# Mutations in a minibinder against the dUTPase YosS

The surface that the binder covered on YosS, the SPbeta prophage-derived deoxyuridine 5'-triphosphate nucleotidohydrolase, was made of strands and neighbouring loops. The strands presented aromatic and aliphatic side chains, while the loops mixed acidic and polar residues with further nonpolar ones.

Target sequence: MQIKIKYLDETQTRINKMEQGDWIDLRAAEDVAIKKDEFKLVPLGVAMELPEGYEAHVVPRSSTYKNFGVIQTNSMGVIDESYKGDNDFWFFPAYALRDTKIKKGDRICQFRIMKKMPAVDLIEVDRLGNGDRGGHGSTGTK

Starting binder, a helical design of 65 residues: SSGMEREARMTLKETRKLFGADTLIGKLAKKNFDKFMASRSPKKKREYLDALRNLLASYYFFFER

Predicted structure:
Amino acid sequence: MQIKIKYLDETQTRINKMEQGDWIDLRAAEDVAIKKDEFKLVPLGVAMELPEGYEAHVVPRSSTYKNFGVIQTNSMGVIDESYKGDNDFWFFPAYALRDTKIKKGDRICQFRIMKKMPAVDLIEVDRLGNGDRGGHGSTGTK
Amino acid sequence: SSGMEREARMTLKETRKLFGADTLIGKLAKKNFDKFMASRSPKKKREYLDALRNLLASYYFFFER
Repeated sequence: MQIKIKYLDETQTRINKMEQGDWIDLRAAEDVAIKKDEFKLVPLGVAMELPEGYEAHVVPRSSTYKNFGVIQTNSMGVIDESYKGDNDFWFFPAYALRDTKIKKGDRICQFRIMKKMPAVDLIEVDRLGNGDRGGHGSTGTK
Repeated sequence: SSGMEREARMTLKETRKLFGADTLIGKLAKKNFDKFMASRSPKKKREYLDALRNLLASYYFFFER
């Protein structure tokens, strides 16, 4: 399976999928300073054409808050297959909880691809007609 | 046309406001705007305007989605 990748310029560190793990790290394309309580889009220096029928999901790395003091404001970036133009660059939407500097090349987030949701038809009903799964607590079974 | 030029100026202004003029995206927006203004070809002017439009649209794509 192939993903076509275009870098913003020749200075961007090239990225690779590791044999182990489902996620590929993405790097800041330039230095970005963010003051506490401010928001900035951090450029990731890439544009991609995803395989037909796939979308990309972008999330922080486990270390992103520890290393940079930022959270991702959209919770998860969803890059659909139509976002495939030469100028459709990727960004990480960062909110800073402390003054921080993100340096060019820093691994600030990660992505994977997934097949799009199949077509679904939501059918409204008054009852599902199934027994409840219940919570974690037992109701007195032995 | 004058409509395209007005749109290009407004798009550059807003993109630089949102991303910052000194950022990679702010500078790329200025580069596309300058090429738009310098081009005599309607086809090339459209291409540069579209590139400029796409930079601004990226802000809303990642901010609102």

All structures and effects on binding described here were computed, and none was measured. Each mutant was made from the current lead, meaning the best design up to that point, and was compared with it.

## Lysine in place of Phe61

With lysine in place of Phe61, in the binder's third helix, the mutant ranked about the same as the starting design, which remained the current lead. An aromatic ring had given way to a flexible, positively charged chain, but neither design was placed reliably on the target, so their contacts could not be compared.

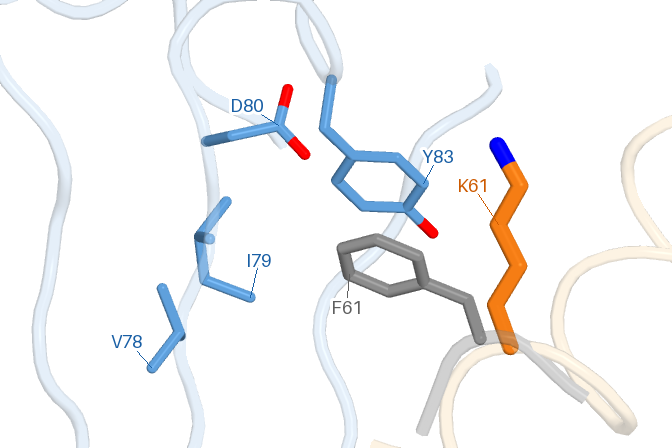
Lysine (orange) in place of the binder's Phe61 (gray), with target residues Val78, Ile79, Asp80 and Tyr83 in blue. Only one of the repeated predictions is pictured each time, with dashes for its possible hydrogen bonds; only those that persist from model to model count as bonds in the text.

## Tyrosine in place of Phe19

Tyrosine in place of Phe19, in the binder's first helix, was expected to reduce affinity and was dropped. Tyrosine adds a hydroxyl group, which is costly to bury without a hydrogen-bond partner. With both poses uncertain, that explanation was only a possibility.

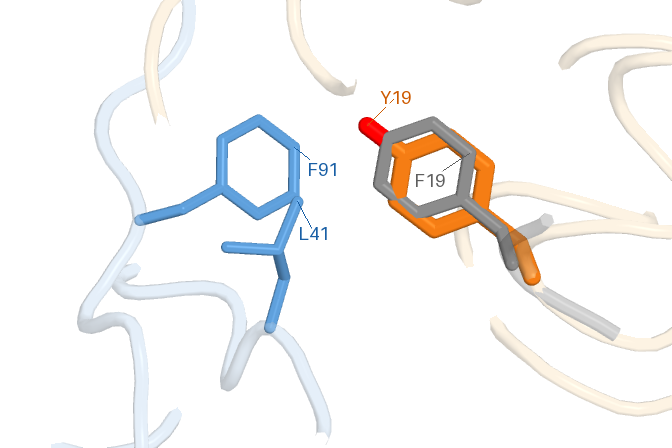
Tyrosine in place of the binder's Phe19, with target residues Leu41 and Phe91.

## Phenylalanine in place of Leu24

The mutant with phenylalanine in place of Leu24, in the binder's second helix, ranked worse. The side chain stayed hydrophobic but became larger and flatter. No dependable model of either complex showed whether shape was the problem.

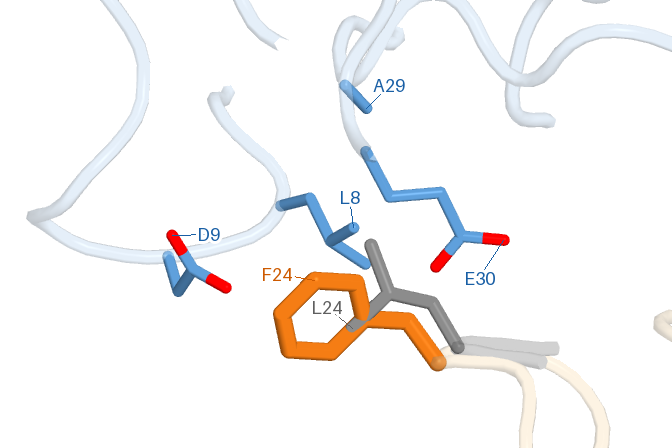
Phenylalanine in place of the binder's Leu24, with target residues Leu8, Asp9, Ala29 and Glu30.

## Leucine in place of Phe61

Leucine in place of the binder's Phe61 had a negative predicted effect. The mutation removed a ring from the third helix while keeping the position nonpolar, and the binder's placement was too uncertain to tie the loss to any contact.

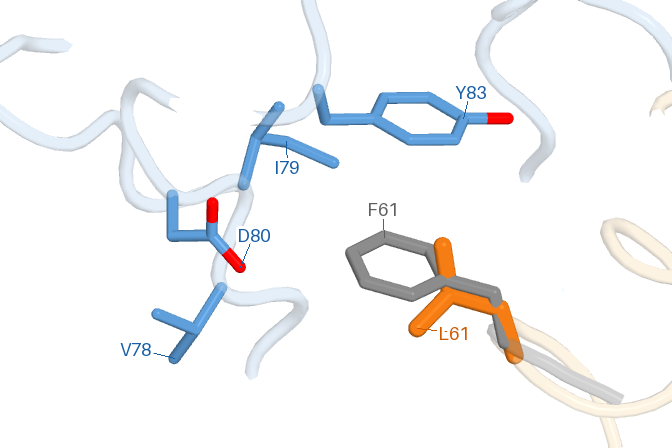
Leucine in place of the binder's Phe61, with target residues Val78, Ile79, Asp80 and Tyr83.

## Tryptophan in place of Phe63

With tryptophan in place of Phe63, near the end of the third helix, the binder was predicted to bind worse. The bulkier ring system may have been harder to accommodate, although neither design had a pose firm enough to show this.

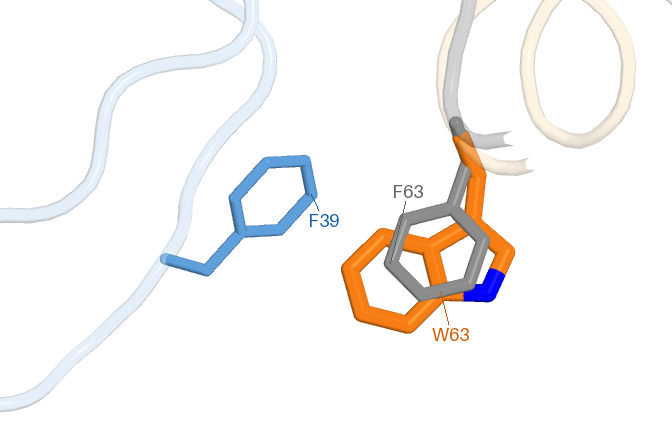
Tryptophan in place of the binder's Phe63, with target residue Phe39.

## Arginine in place of Leu24

Arginine in place of the binder's Leu24 ranked worse than the current lead. A compact hydrocarbon on the second helix became a long, charged side chain that prefers water or polar partners. No trustworthy contacts were available to explain the result.

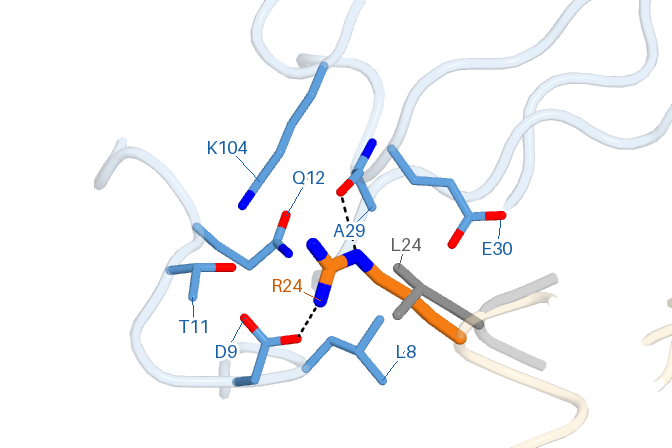
Arginine in place of the binder's Leu24, with target residues including Leu8, Asp9, Gln12 and Glu30.

## Threonine in place of Leu24

For threonine in place of the binder's Leu24, the predicted effect was negative. Threonine offers less nonpolar surface than leucine and is less favorable in a helix. Either property could have mattered, but the binding geometry remained unresolved.

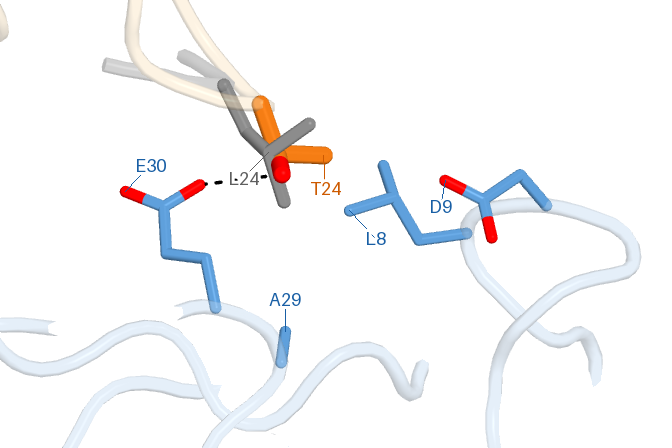
Threonine in place of the binder's Leu24, with target residues Leu8, Asp9, Ala29 and Glu30.

## Valine in place of Ile25

Valine in place of Ile25, in the binder's second helix, was expected to reduce affinity. The side chain kept its branching and lost a carbon, perhaps giving up some packing, though neither complex was modelled with enough certainty to tell.

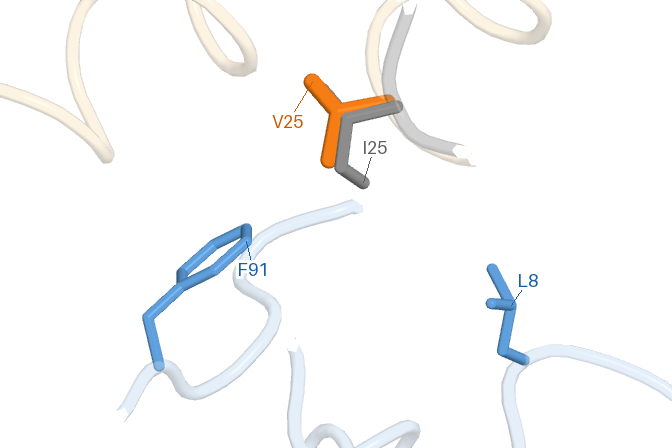
Valine in place of the binder's Ile25, with target residues Leu8 and Phe91.

## Glutamate in place of Arg65

The mutant carrying glutamate in place of Arg65 ranked worse, leaving the starting design as the current lead. This mutation reversed the side-chain charge in the binder's C-terminal loop. Without a settled pose, no particular charge pairing could be held responsible.

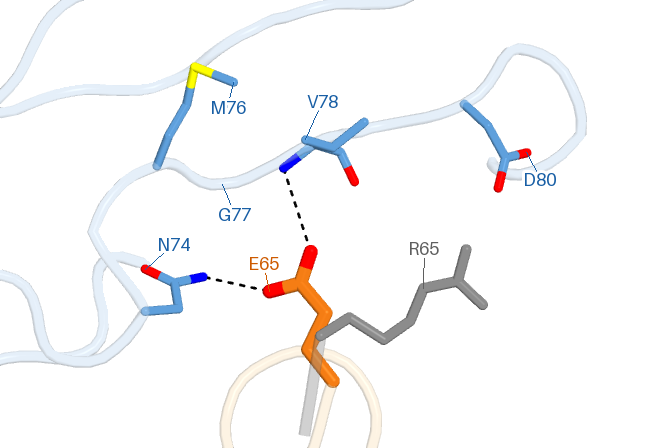
Glutamate in place of the binder's Arg65, with target residues including Asn74, Val78 and Asp80.

## Alanine in place of Asn54

With alanine in place of Asn54, in the third helix, the binder was predicted to bind far better, and this mutant became the current lead. It now took up a well-defined position, with Ala54 resting against the target's loop residue Asn87. Alanine is small and favors helices much more than asparagine does, so it may have both steadied the helix and let it approach the loop closely.

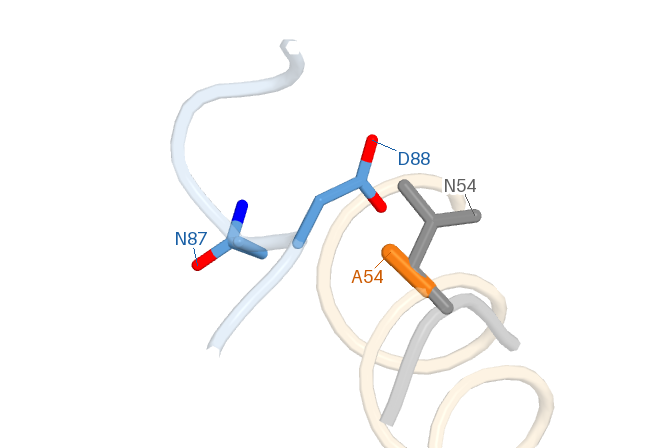
Alanine in place of the binder's Asn54, with target residues Asn87 and Asp88.

## Phenylalanine in place of Ala54

Phenylalanine in place of the binder's Ala54 ranked far worse, so alanine stayed. Where the methyl group had fitted against the target's Asn87, the ring left the binder without a reliable placement. The likely reason was too little room between helix and loop.

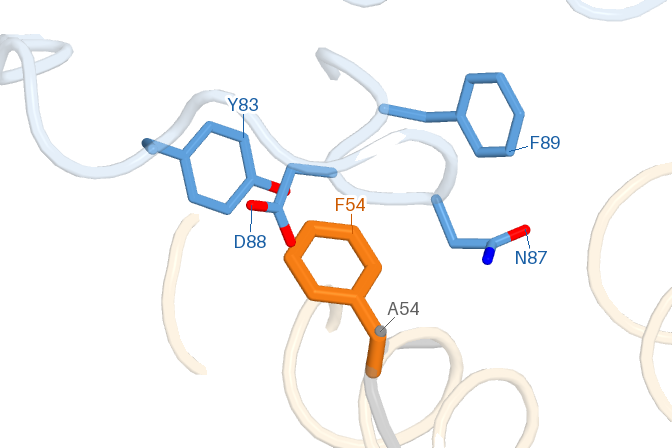
Phenylalanine in place of the binder's Ala54, laid onto the earlier design's pose, with target residues Tyr83, Asn87, Asp88 and Phe89.

## Alanine in place of Phe63

Alanine in place of the binder's Phe63 was expected to enhance affinity, and it joined Ala54 in the current lead. Phenylalanine had touched the target's Phe39, whereas alanine reached both Phe39 and Leu41. A smaller side chain can gain neighbours, and here it probably let the end of the helix settle nearer these hydrophobic strand residues.

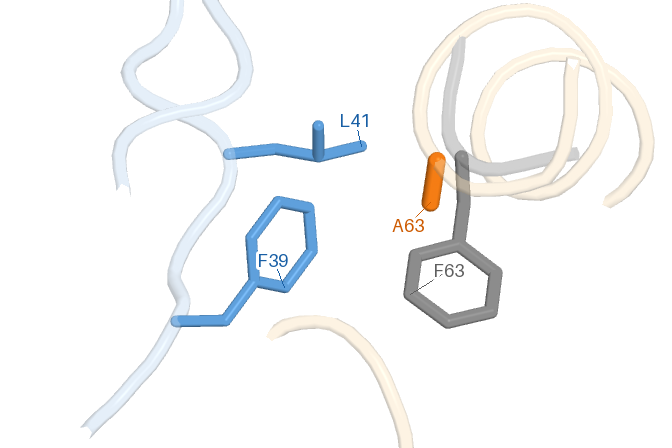
Alanine in place of the binder's Phe63, with target residues Phe39 and Leu41.

## Methionine in place of Leu24

The predicted effect of methionine in place of the binder's Leu24 was negative, and leucine was retained. Both residues lay against the target's Leu8, Ala29 and Glu30 and made a backbone hydrogen bond to Glu30. The contacts therefore did not explain the difference, although methionine's more flexible chain may have cost more to hold still.

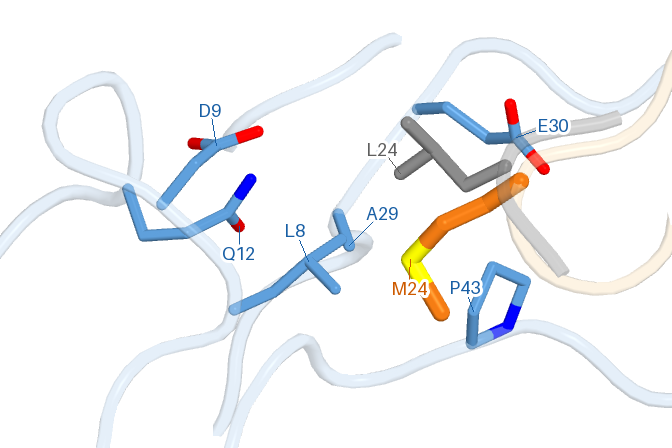
Methionine in place of the binder's Leu24, with target residues including Leu8, Ala29 and Glu30.

## Leucine in place of Ser58

A binder with leucine in place of Ser58, in the third helix, was predicted to bind far worse and was set aside. Serine had sat against the target's Phe91, but the mutant could no longer be positioned with confidence. An aromatic neighbour often suits leucine, so lack of space seemed the likelier cause.

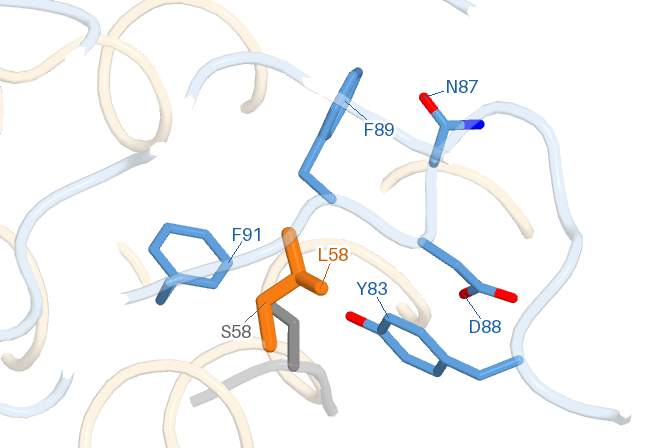
Leucine in place of the binder's Ser58, laid onto the earlier design's pose, with target residues including Tyr83, Phe89 and Phe91.

## Valine in place of Ala63

Valine in place of the binder's Ala63 left predicted binding essentially unchanged, and the current lead kept alanine. Valine met the same target residues, Phe39 and Leu41, suggesting that either small nonpolar side chain fitted. Elsewhere, the binder's Arg65 gained a salt bridge to the target's Asp80, with no evident net benefit.

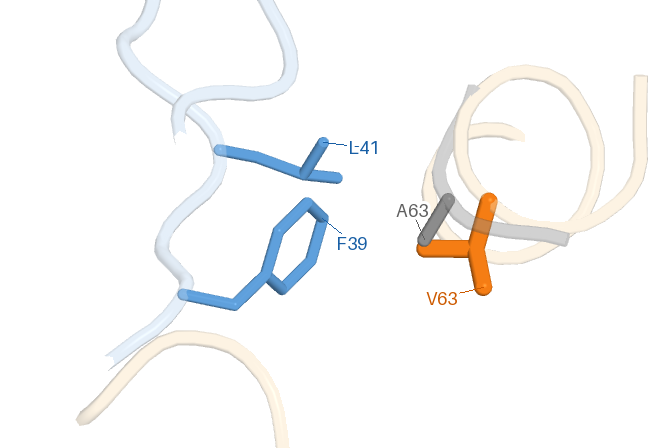
Valine in place of the binder's Ala63, with target residues Phe39 and Leu41.

## Tyrosine in place of Leu24

Tyrosine in place of the binder's Leu24 was expected to reduce affinity greatly and was not kept. Tyrosine preserved the contact with the target's Leu8 and the backbone hydrogen bond to Glu30, but traded packing against Ala29 and Glu30 for packing and a hydrogen bond with Asp9. The binder's Leu28 also lost contact with the target's Phe89. The large ring may have shifted the second helix, costing more than the new hydrogen bond repaid.

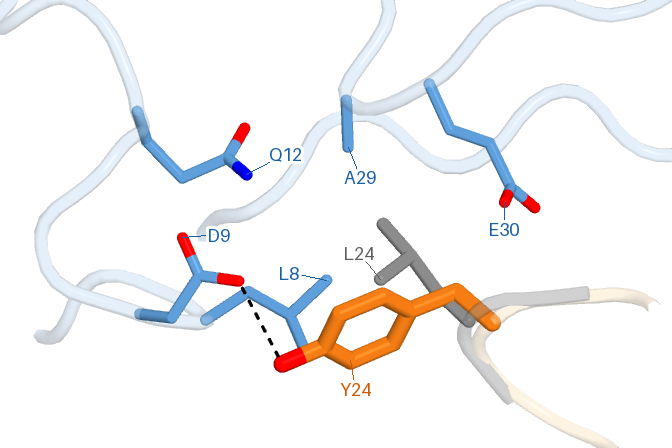
Tyrosine in place of the binder's Leu24, with target residues Leu8, Asp9, Gln12, Ala29 and Glu30.

## Leucine in place of Ala51

With leucine in place of Ala51, in the binder's third helix, the mutant ranked worse and was discarded. Alanine had only grazed the target's Asn87. Leucine made fuller contact with it, but the binder's Leu28 came away from the target's Phe89, so added bulk at one point apparently disturbed hydrophobic packing at another.

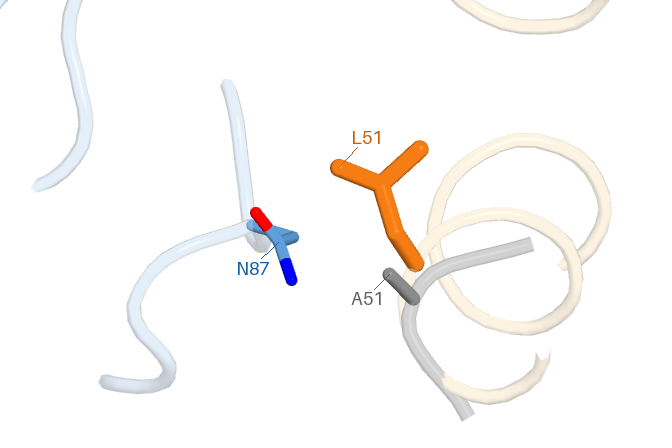
Leucine in place of the binder's Ala51, with target residue Asn87.

## Leucine in place of Phe62

Leucine in place of Phe62, in the binder's third helix, had a strongly negative predicted effect, so phenylalanine remained. Its ring had nestled among the target's Leu41, Ile79, Tyr83, Trp90 and Phe91, and without it the pose became uncertain. Leucine was probably too small, and not flat enough, to fill this largely aromatic pocket.

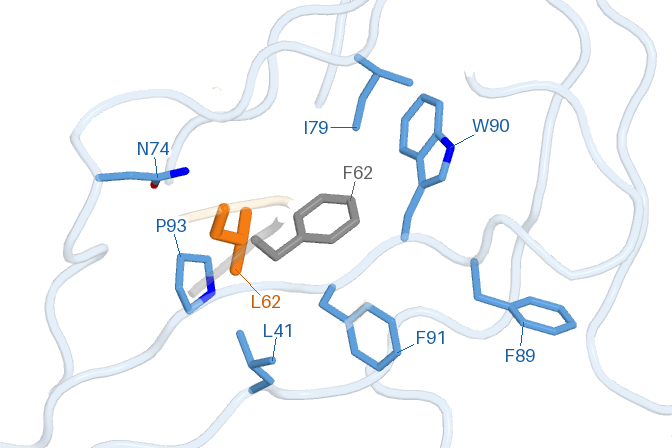
Leucine in place of the binder's Phe62, laid onto the earlier design's pose, with target residues including Leu41, Ile79, Trp90 and Phe91.

## Lysine in place of Phe61, alongside Ala54 and Ala63

Lysine in place of Phe61, now in a binder carrying Ala54 and Ala63, ranked better and was taken into the current lead. Phenylalanine had contacted the target's Ile79 and Tyr83, while lysine kept only Tyr83, so packing did not account for the gain. A positive charge may have suited the acidic residues of this surface, though no salt bridge appeared. The same mutation had been neutral in the starting design, suggesting that its benefit depended on the binder already being well seated.

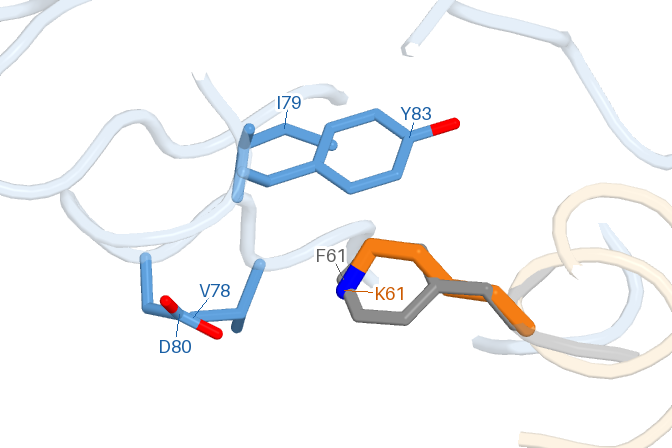
Lysine in place of the binder's Phe61, with target residues Val78, Ile79, Asp80 and Tyr83.

## Ala54, Lys61 and Ala63 together

The best design overall had alanine in place of Asn54, lysine in place of Phe61 and alanine in place of Phe63. It ranked far better than the starting design, and its interface was predicted with confidence.

Final sequence: SSGMEREARMTLKETRKLFGADTLIGKLAKKNFDKFMASRSPKKKREYLDALRALLASYYKFAER

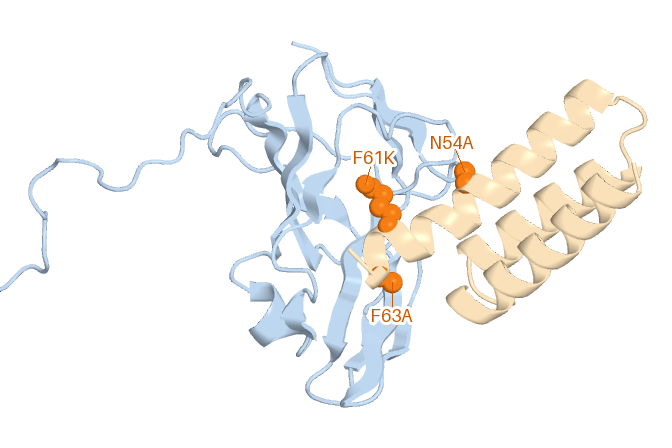
The whole final complex, with the target in pale blue, the binder in pale orange and the side chains that differ from the start as orange spheres.

## What the predictions favored against YosS

The predictions favored a hydrophobic face built around the binder's Phe62, whose ring occupied the pocket formed by the target's Leu41, Ile79, Tyr83, Trp90 and Phe91. Around it, the binder's Phe19 and Ile25 met the target's Phe91, its Phe19 and Tyr59 met the target's Leu41, and its Leu28 and Leu55 met the target's Phe89. Even conservative changes at binder positions 19 and 25 ranked worse in the starting design, while positions 28, 55 and 59 were never varied. At binder position 24, beside the target's Leu8, Ala29 and Glu30, leucine outranked every alternative tried, whether aromatic, charged, polar or more flexible.

Along the binder's third helix, the predictions favored small side chains where it seemed to run close to the target: alanine at 51 and 54, serine at 58, and alanine or valine at 63. Lysine was preferred at 61 once Ala54 and Ala63 were present. The changes to avoid were removing the ring at 62, replacing the leucine at 24, and placing bulky residues at 51, 54, 58 or 63, even where a larger side chain offered more local contact.